A loop glycine, with no side chain to cover its backbone, lay at the centre of the site on the target, an amino acid transporter from Pseudomonadota. The binder was a nanobody. All structures and effects on binding were computed, and none was measured.

Target sequence: MYWNIGQRSRSACFSACHFNRMSTQMAIPDLDAWKAWHPVELARRLNAVHLPWCVVGGWALDLWHGAQTREHGDLEFTILREDFGTFRQAFDDLAFYTAHAGVVEKLPENQNAPSGIMQFWGFDRADGSWRIDMMIEPGTVESWAYKRKPSFKRPRAEMVTKTNDGIPYLNPSAVLLFKARDRRPKDQQDFDKALPKLPAAERAWLKGCPDVLGIGGHWTTVTIPRHLQTWPIPLNTTDEATHATSNRQPVHCRRPAWRR

Starting nanobody: EVQLVESGGGVVQPGRSLRLSCAASGFTISFYSMHWVRQAPGKGLEWIGNINFLGNPFYNPSLKSLVTISRDDSTNTLYLQMNSLRAEDTAIYYCARGGFVDGLFDYWGKGTLVTVSS

Computed backbone of the complex, before any changes:
Amino acid sequence: MYWNIGQRSRSACFSACHFNRMSTQMAIPDLDAWKAWHPVELARRLNAVHLPWCVVGGWALDLWHGAQTREHGDLEFTILREDFGTFRQAFDDLAFYTAHAGVVEKLPENQNAPSGIMQFWGFDRADGSWRIDMMIEPGTVESWAYKRKPSFKRPRAEMVTKTNDGIPYLNPSAVLLFKARDRRPKDQQDFDKALPKLPAAERAWLKGCPDVLGIGGHWTTVTIPRHLQTWPIPLNTTDEATHATSNRQPVHCRRPAWRR
Amino acid sequence: EVQLVESGGGVVQPGRSLRLSCAASGFTISFYSMHWVRQAPGKGLEWIGNINFLGNPFYNPSLKSLVTISRDDSTNTLYLQMNSLRAEDTAIYYCARGGFVDGLFDYWGKGTLVTVSS
């Protein structure tokens, strides 16, 4: 007798209970179902976590700009590998999935980050949506390392800064470095807005990075016209300050004299 | 559309207290640092204080004992409580939405006038 004993169990399951719920469909949520959190929601959840992390990607640029400049389809942040368990526990309302080599797979409950896996998506079962893209950075608490060439390092204190309310984010020059290889239309918009505002030292660092000269033939040609590197600084700011009644445009209100 | 609408201004006698309100629409107030700023007649803008996304208030040191900033997330409303008002508190009072860097305010209300006079 051919051993298809599972045929009776499969026939009962197939005809009665399992056919409408294909296991592969139930195991992987819709990969496009993103309703990412705002960085503030992330920061609230991590307020009691006193371990290194920072917002990266397009949101890090907007945190640096000081306001949201475009829509963001995801929320990306990094942690250190040794801290994975603590961060996962801070999101106990999310189911985590590994994202590796184009494959998304559920990470079993209470399992630590598998060796070689650097990216984890958090799924909100109650809402049916992806909320966060949690990534492991290859450096240490003292040292930021470029993931594509880990021997290329910089002190982490230089690579992570904070918003006025304490949200940590990655140095804009490093964000642009990660975007330089696969420039989508929104990545080019991000470059065009960020590059004129970068300090000269940070622009020089970015131009000297590994992979930038190999990619940067195109990147350097399209992104840093010489006249943008030396833009004048306005000297007459009191006229802008007196436009307080312009309710529909940002008004720069320096507080240094008030905050002394 | 983002809107900020101040209310509660008017004429008040010295020594009295006043509470101003700022109704926010088009965004969730608790996602931003929310600020009060005032402008006395013939003067520049003076920052009063803020409340950040964690609900922690910060004040101009010269006003700290006289004002309280609070927020009601269920009504999306920012408040300014002012005590022991004096003539020098006569000003237009604005609420403003802060960005992620100090000194950047991307939306402002029209303001509400407070006049402190006997």
């Amino acid at each position: 007798m051919y051993w298809n004993i599972g045929q009776r169990s499969r026939s009962a399951c197939f005809s009665a209970c399992h056919f409408n719920r294909m296991s592969t469909q139930m195991a992987i949520p819709d990969l496009d179902a993103w309703k990412a959190w705002h960085p503030v929601e992330l920061a609230r959840r991590l307020n009691a976590v006193h371990l290194p992390w920072c917002v990266v990607g397009g949101w890090a640029l907007d945190l640096w700009h000081g306001a949201q400049t475009r829509e963001h389809g995801d929320l990306e942040f990094t942690i250190l590998r040794e801290d994975f368990g603590t961060f996962r526990q801070a999101f106990d309302d999310l189911a985590f999935y590994t994202a590796h080599a184009g494959v998304v797979e559920k990470l079993p409950e209470n399992q630590n980050a598998p060796s070689g896996i650097m990216q984890f998506w958090g799924f909100d079962r109650a809402d049916g949506s992806w909320r966060i893209d949690m990534m492991i950075e290859p450096g240490t608490v003292e040292s930021w390392a470029y993931k594509r060439k880990p021997s290329f390092k910089r002190p982490r204190a230089e690579m992570v800064t904070k918003t006025n309310d304490g949200i940590p984010y990655l140095n804009p020059s490093a964000v642009l470095l990660f975007k330089a290889r696969d420039r989508r239309p929104k990545d080019q918009q991000d470059f065009d807005k960020a590059l004129p505002k970068l300090p000269a030292a940070e622009r020089a660092w970015l131009k000297g990075c590994p992979d930038v000269l190999g990619i940067g033939g195109h990147w350097t040609t399209v992104t840093i016209p010489r006249h943008l590197q030396t833009w004048p600084i306005p000297l007459n700011t009191t006229d802008e300050a007196t436009h307080a009644t312009s309710n529909r445009q940002p008004v720069h209100c320096r507080r240094p004299a008030w905050r002394r | 559309e983002v809107q900020l609408v101040e209310s509660g201004g008017g004429v008040v006698q010295p020594g009295r207290s006043l509470r101003l309100s700022c109704a926010a629409s088009g965004f969730t107030i608790s996602f931003y640092s929310m600020h009060w700023v005032r402008q006395a007649p013939g003067k520049g803008l003076e920052w009063i204080g803020n409340i950040n996304f964690l609900g922690n208030p910060f004040y101009n040191p010269s006003l700290k004992s006289l004002v309280t900033i609070s927020r009601d997330d269920s009504t999306n409303t920012l408040y300014l409580q002012m005590n022991s008002l004096r003539a020098e508190d006569t000003a237009i009072y604005y609420c403003a939405r802060g960005g992620f860097v100090d000194g950047l305010f991307d939306y402002w209300g029209k303001g509400t006038l407070v006049t402190v006079s006997s």

Residues were numbered sequentially along each chain, not by an antibody scheme, and every mutation was in the binder. Initially, binder Phe100 in CDR3 formed backbone hydrogen bonds with that glycine, target Gly66, and with target Asn164.

## Mutant 1

Together, p.Leu54Pro, p.Phe100Ser and p.Asp102Arg were predicted to be very harmful. Binder Leu54 had touched target Asn47, binder Phe100 had nestled against target His38, Trp59 and Leu63, and binder Asp102 had formed salt bridges with target Arg255 and Arg259. No reliable pose emerged, possibly reflecting the lost ring or reversed charge.

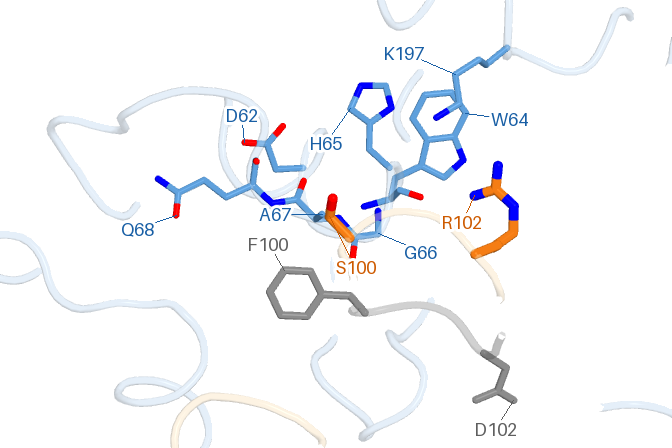
Mutations p.Phe100Ser and p.Asp102Arg are overlaid on the earlier pose near target Trp64, Gly66 and Ala67, with old side chains gray, new ones orange and target residues blue. Each close-up shows one of several predicted models, with close polar atoms joined by dashes; a bond that most other predictions lack is treated as absent in the text.

## Mutant 2

With p.Tyr32Arg, p.Phe100Tyr and p.Phe105Leu, the nanobody greatly underperformed the starting design in silico. Besides the central ring, these changed binder Tyr32, which had grazed target His38, and binder Phe105, which had rested on target Cys253. The mutant could not be placed with confidence, leaving the cause unclear.

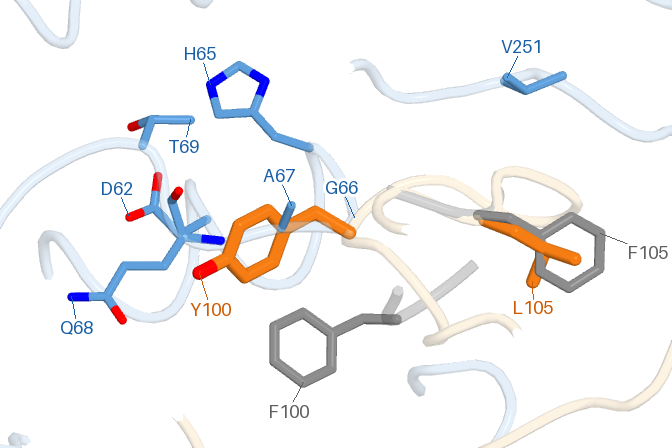
Mutations p.Phe100Tyr and p.Phe105Leu are overlaid on the earlier pose near target Gly66, Ala67 and Val251.

## Mutant 3

Combining p.Phe31Tyr, p.Phe100Tyr and p.Gly103Asn gave a better predicted binder, which became the current lead. In CDR1, Phe31 had leaned on target Arg44; in the shifted pose, Tyr31 lay against target His38, Val40 and Glu41 and hydrogen-bonded to Glu41. Binder Tyr100 kept its backbone bonds and added a hydrogen bond to target His38, while binder Tyr32 reached target Ala67 and Gln68.

These gains apparently outweighed the loss of backbone bonds from binder position 103 to target His252 and Cys253, and of the salt bridges of binder Asp102. No single mutation could be credited.

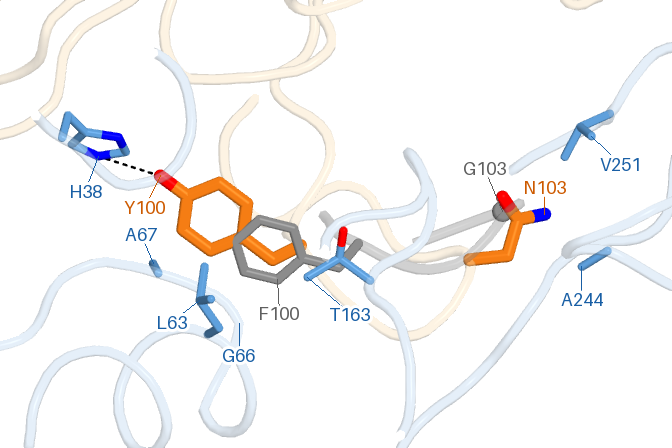
Mutations p.Phe100Tyr and p.Gly103Asn appear in the new pose with target His38, Leu63, Gly66 and Val251.

## Mutant 4

The set p.Phe53Tyr, p.Asp102Lys and p.Leu104Thr markedly underperformed the current lead in silico. Binder Tyr53 kept its packing but lost a backbone bond to target Arg44, and binder Lys102 lost one to target Asn164. Binder position 104 remained unengaged. The pose shifted and binder Tyr32 left target Ala67 and Gln68, so several small losses may have accumulated.

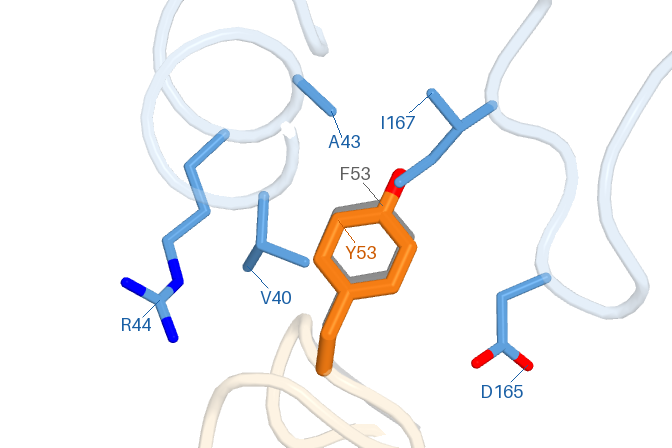
Mutation p.Phe53Tyr appears in the new pose among target Val40, Arg44 and Ile167.

## Mutant 5

Introducing p.Tyr31Lys, p.Tyr100Phe and p.Asn103Asp produced a much poorer predicted binder with no dependable pose. Both hydroxyls available to target Glu41 and His38 were gone, whereas binder Asn103 had made only glancing contact. Since the starting design accommodated Phe100, losing the binder's Tyr31 ring was a plausible contributor.

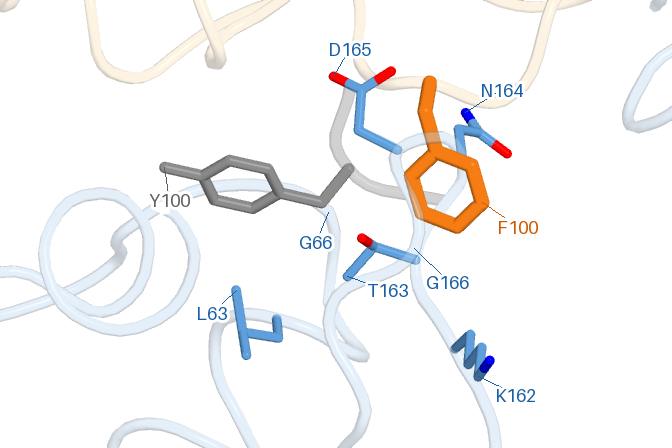
Mutation p.Tyr100Phe is overlaid on the earlier pose near target Leu63, Gly66 and Thr163.

## Mutant 6

Mutations p.Tyr31Arg, p.Tyr100Ala and p.Val101Thr were predicted to be severely harmful. They removed two interface rings and added polarity at binder Val101, which had sat against target Trp64, Thr163 and Tyr169. Reduced nonpolar packing may explain why the complex was unresolved.

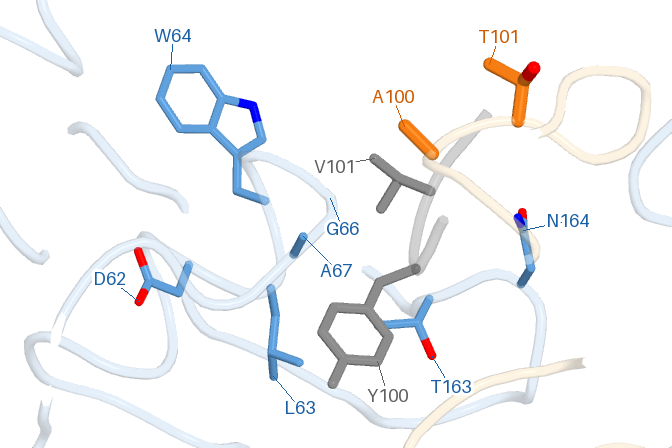
Mutations p.Tyr100Ala and p.Val101Thr are overlaid on the earlier pose near target Leu63, Trp64 and Thr163.

## Mutant 7

The mutant carrying p.Tyr100Asn, p.Asp106Gly and p.Tyr107Asn underperformed by a wide margin in silico, and its placement was uncertain. Binder Asp106 and Tyr107 had made little or no contact. Suspicion therefore fell on binder Asn100, probably too small and polar to cover target Leu63 and Ala67.

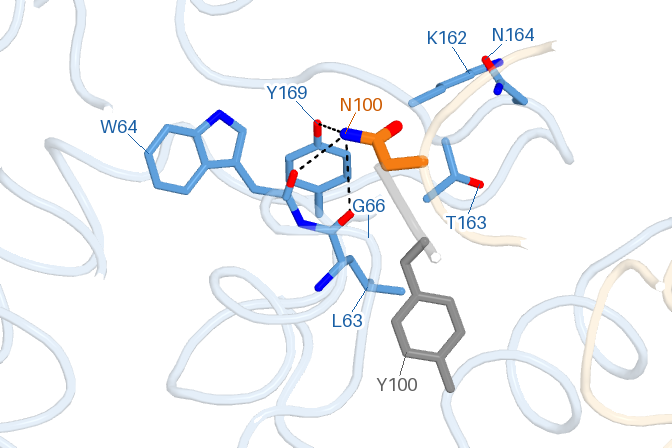
Mutation p.Tyr100Asn appears with target Leu63, Gly66 and Thr163.

## Mutant 8

After p.Asn103Ile, p.Leu104Ile and p.Asp106Phe, the nanobody was a far poorer predicted binder without a credible pose. Binder Asn103 had only brushed target Asn164 and Val251, binder Asp106 had skimmed target Ala67, and binder Leu104 had no steady partner. These sparse contacts did not explain the result.

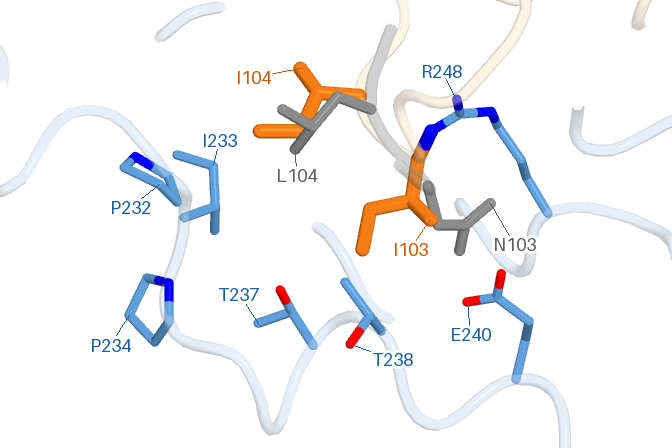
Mutations p.Asn103Ile and p.Leu104Ile appear with target Pro232, Ile233 and Pro234.

## Mutant 9

The combination of p.Tyr31Phe, p.Tyr100Gly and p.Leu104Tyr was predicted to be highly harmful, and no trustworthy pose was found. Binder Phe31 lacked the hydroxyl for target Glu41, and Tyr104 added bulk at an unengaged binder position. Glycine removed the ring facing target Leu63 and may also have loosened CDR3.

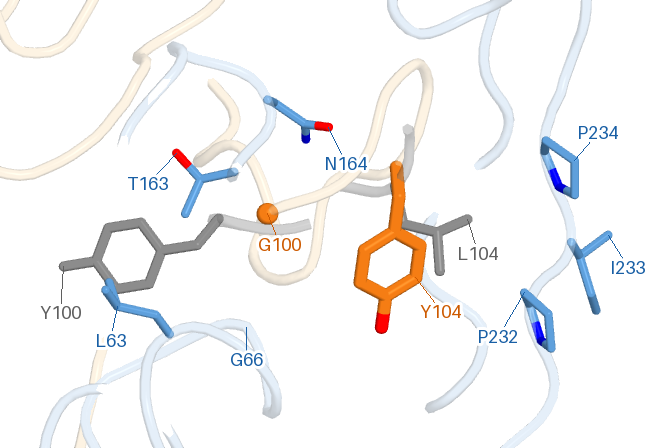
Mutations p.Tyr100Gly and p.Leu104Tyr are overlaid on the earlier pose near target Leu63, Gly66 and Pro234.

## Mutant 10

With p.Val101Tyr, p.Phe105Val and p.Asp106Tyr, the design heavily underperformed in silico and could not be positioned reliably. Binder Phe105 and Asp106 had been marginal contacts. Tyrosine may have been too large for the space binder Val101 occupied beside target Trp64 and Tyr169.

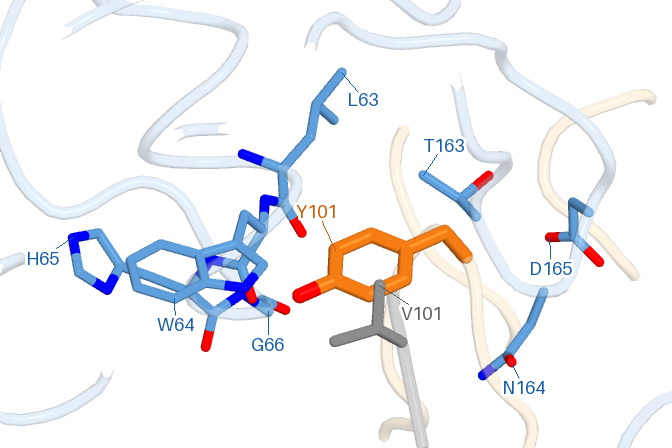
Mutation p.Val101Tyr is overlaid on the earlier pose near target Trp64, Thr163 and Asn164.

## Mutant 11

The mutant bearing p.Phe58Asn, p.Gly99His and p.Leu104Thr outperformed the current lead in silico and replaced it. Binder Gly99 had offered only a backbone bond to target Asn164. In a shifted pose, histidine kept that bond, pressed against target Gly66 and hydrogen-bonded to the backbone of target His65. This seemed the likeliest source of the gain, although it was not isolated: binder Asn58 made no lasting contact, and binder Thr104 merely grazed target Arg254.

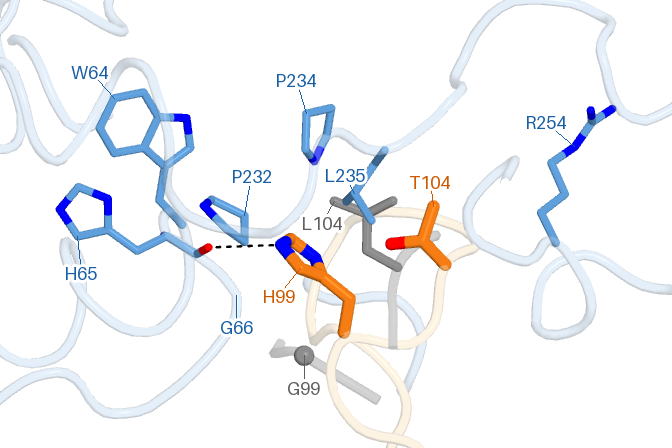
Mutations p.Gly99His and p.Leu104Thr appear with target His65, Gly66 and Arg254.

## Mutant 12

Adding p.Ser33Arg, p.Leu54Tyr and p.Val101Asp yielded a much poorer predicted binder with an undetermined pose. Larger side chains replaced binder Ser33, near target Asp165, and binder Leu54, against target Arg44 and Asn47. Crowding was possible there, as was a cost for burying a charge beside target Trp64.

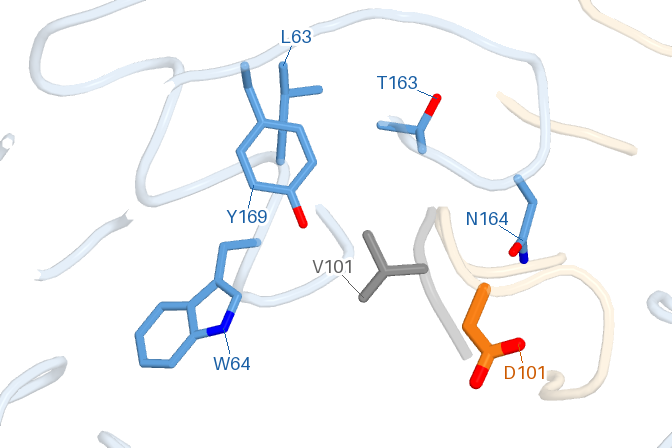
Mutation p.Val101Asp is overlaid on the earlier pose near target Trp64, Thr163 and Tyr169.

## Mutant 13

Jointly, p.Phe53Tyr, p.Pro57Thr and p.Asp102Lys were predicted to be helpful, and this mutant became the current lead. Binder Tyr53 retained the phenylalanine's contacts, binder Lys102 kept the backbone bond to target Asn164, and binder Thr57 stayed off the interface. The pose shifted and binder Tyr100 lost its bond to target His38, so these contacts did not account for the gain.

Tyr53 and Lys102 had also appeared in mutant 4, which lacked Thr57, Asn58 and His99. Their effect may have depended on these other binder positions.

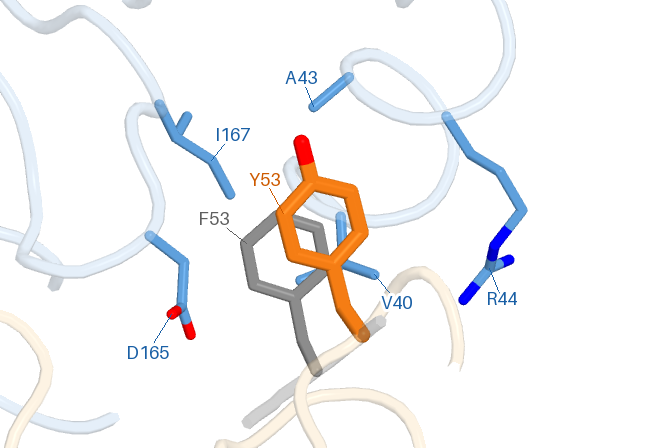
Mutation p.Phe53Tyr appears among target Val40, Ala43, Arg44 and Ile167.

## Mutant 14

The reversions p.Tyr53Phe, p.His99Gly and p.Thr104Leu underperformed the current lead in silico. Binder position 53 kept its contacts, but the histidine's hold on target His65 and Gly66 disappeared, as did the packing and hydrogen bond that binder Thr104 had by then formed with target Asn247. As the pose moved, binder Val101 left target Thr163. A restored bond from binder Tyr100 to target His38 apparently did not compensate.

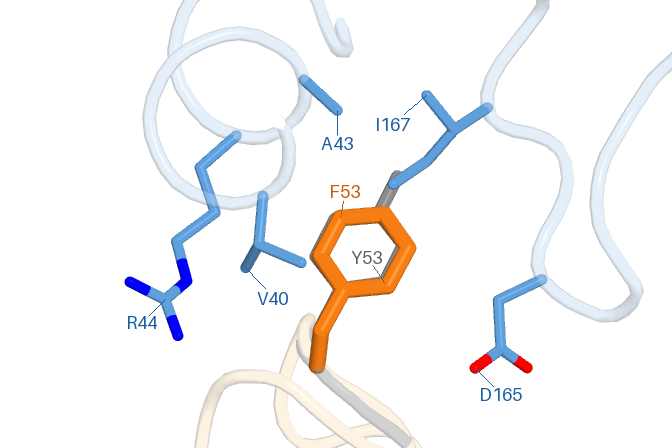
Mutation p.Tyr53Phe appears among target Val40, Arg44, Asp165 and Ile167.

## Mutant 15

Mutations p.Tyr100Ser, p.Val101Leu and p.Tyr107Trp made a far poorer predicted binder, with no convincing pose. Binder Tyr107 had lacked a steady partner. More probably, serine left target Leu63 uncovered, or leucine fitted poorly beside target Trp64.

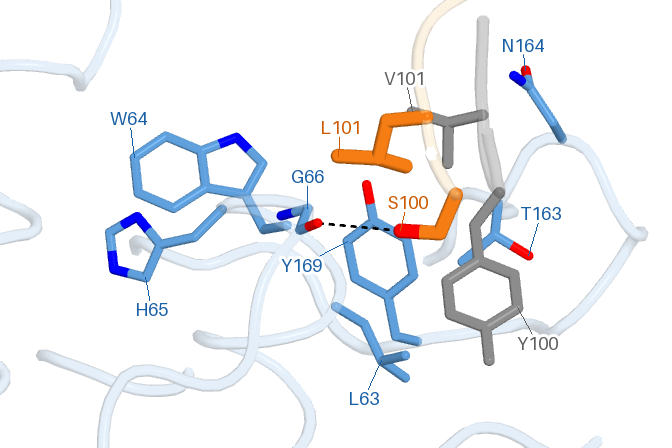
Mutations p.Tyr100Ser and p.Val101Leu appear with target Leu63, Trp64 and Tyr169.

## Mutant 16

In combination, p.Tyr31Leu, p.Tyr32Val and p.His99Ile were predicted to be strongly harmful. The old side chains had hydrogen-bonded to target Glu41 and the backbones of target Gln68 and His65, respectively. Aliphatic replacements could form none of these bonds, which may explain the absence of a reliable pose.

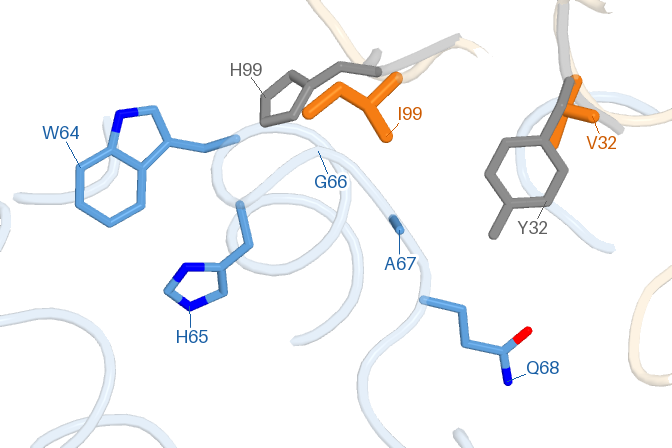
Mutations p.His99Ile and p.Tyr32Val are overlaid on the earlier pose near target His65, Gly66 and Gln68.

## Mutant 17

Carrying p.His99Ser, p.Tyr100Ala and p.Val101Asn, the nanobody greatly underperformed in silico. Backbone bonds to target Gly66 and Asn164 survived a shift in pose. However, binder Ser99 lost target His65 and Gly66, binder Ala100 lost target Leu63 and Ala67, and binder Asn101 lost target Thr163 and Tyr169 while gaining a bond to the backbone of target Trp64. Backbone pairing thus seemed insufficient without side-chain packing.

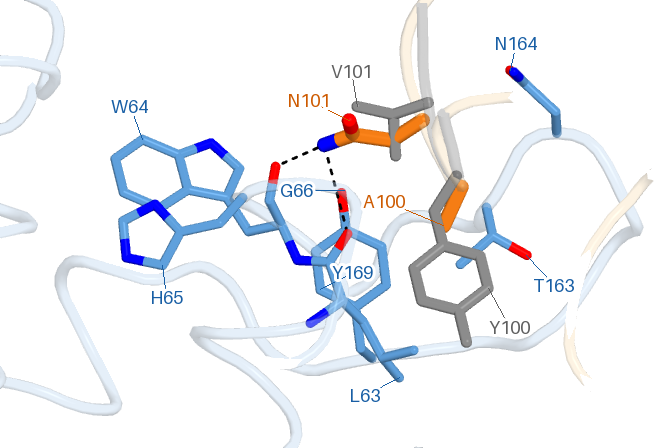
Mutations p.Tyr100Ala and p.Val101Asn appear with target Leu63, Trp64, Gly66 and Tyr169.

## Overall comparison

Mutant 13 was the best design, a far better predicted binder than the start, with a confidently modelled interface. It combined the mutations introduced in mutants 3, 11 and 13.

Final nanobody: EVQLVESGGGVVQPGRSLRLSCAASGFTISYYSMHWVRQAPGKGLEWIGNINYLGNTNYNPSLKSLVTISRDDSTNTLYLQMNSLRAEDTAIYYCARGHYVKNTFDYWGKGTLVTVSS

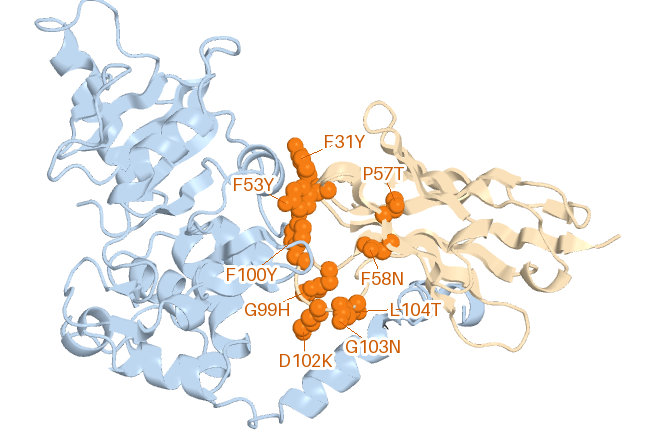
The whole final complex shows the target in pale blue, the binder in pale orange and side chains differing from the start as orange spheres.

## What the predictions favored

The predictions favored a CDR3 backbone paired with target Gly66 and Asn164 and supported by three binder side chains: a hydrogen-bonding histidine at 99, an aromatic ring at 100 against target Leu63, and a compact, nonpolar valine at 101 beside target Trp64 and Tyr169. Around this core, they favored binder tyrosines at 31 and 32 for target Glu41 and Gln68, an aromatic residue at binder 53 against target Val40 and Ile167, and a small polar residue at binder 104 near target Asn247.

Because mutations came in groups, individual preferences remained inferences. The changes to avoid, on these predictions, were small residues at binder 100, larger or polar ones at 101, and aliphatic replacements for the hydrogen-bonding rings at 31, 32 and 99.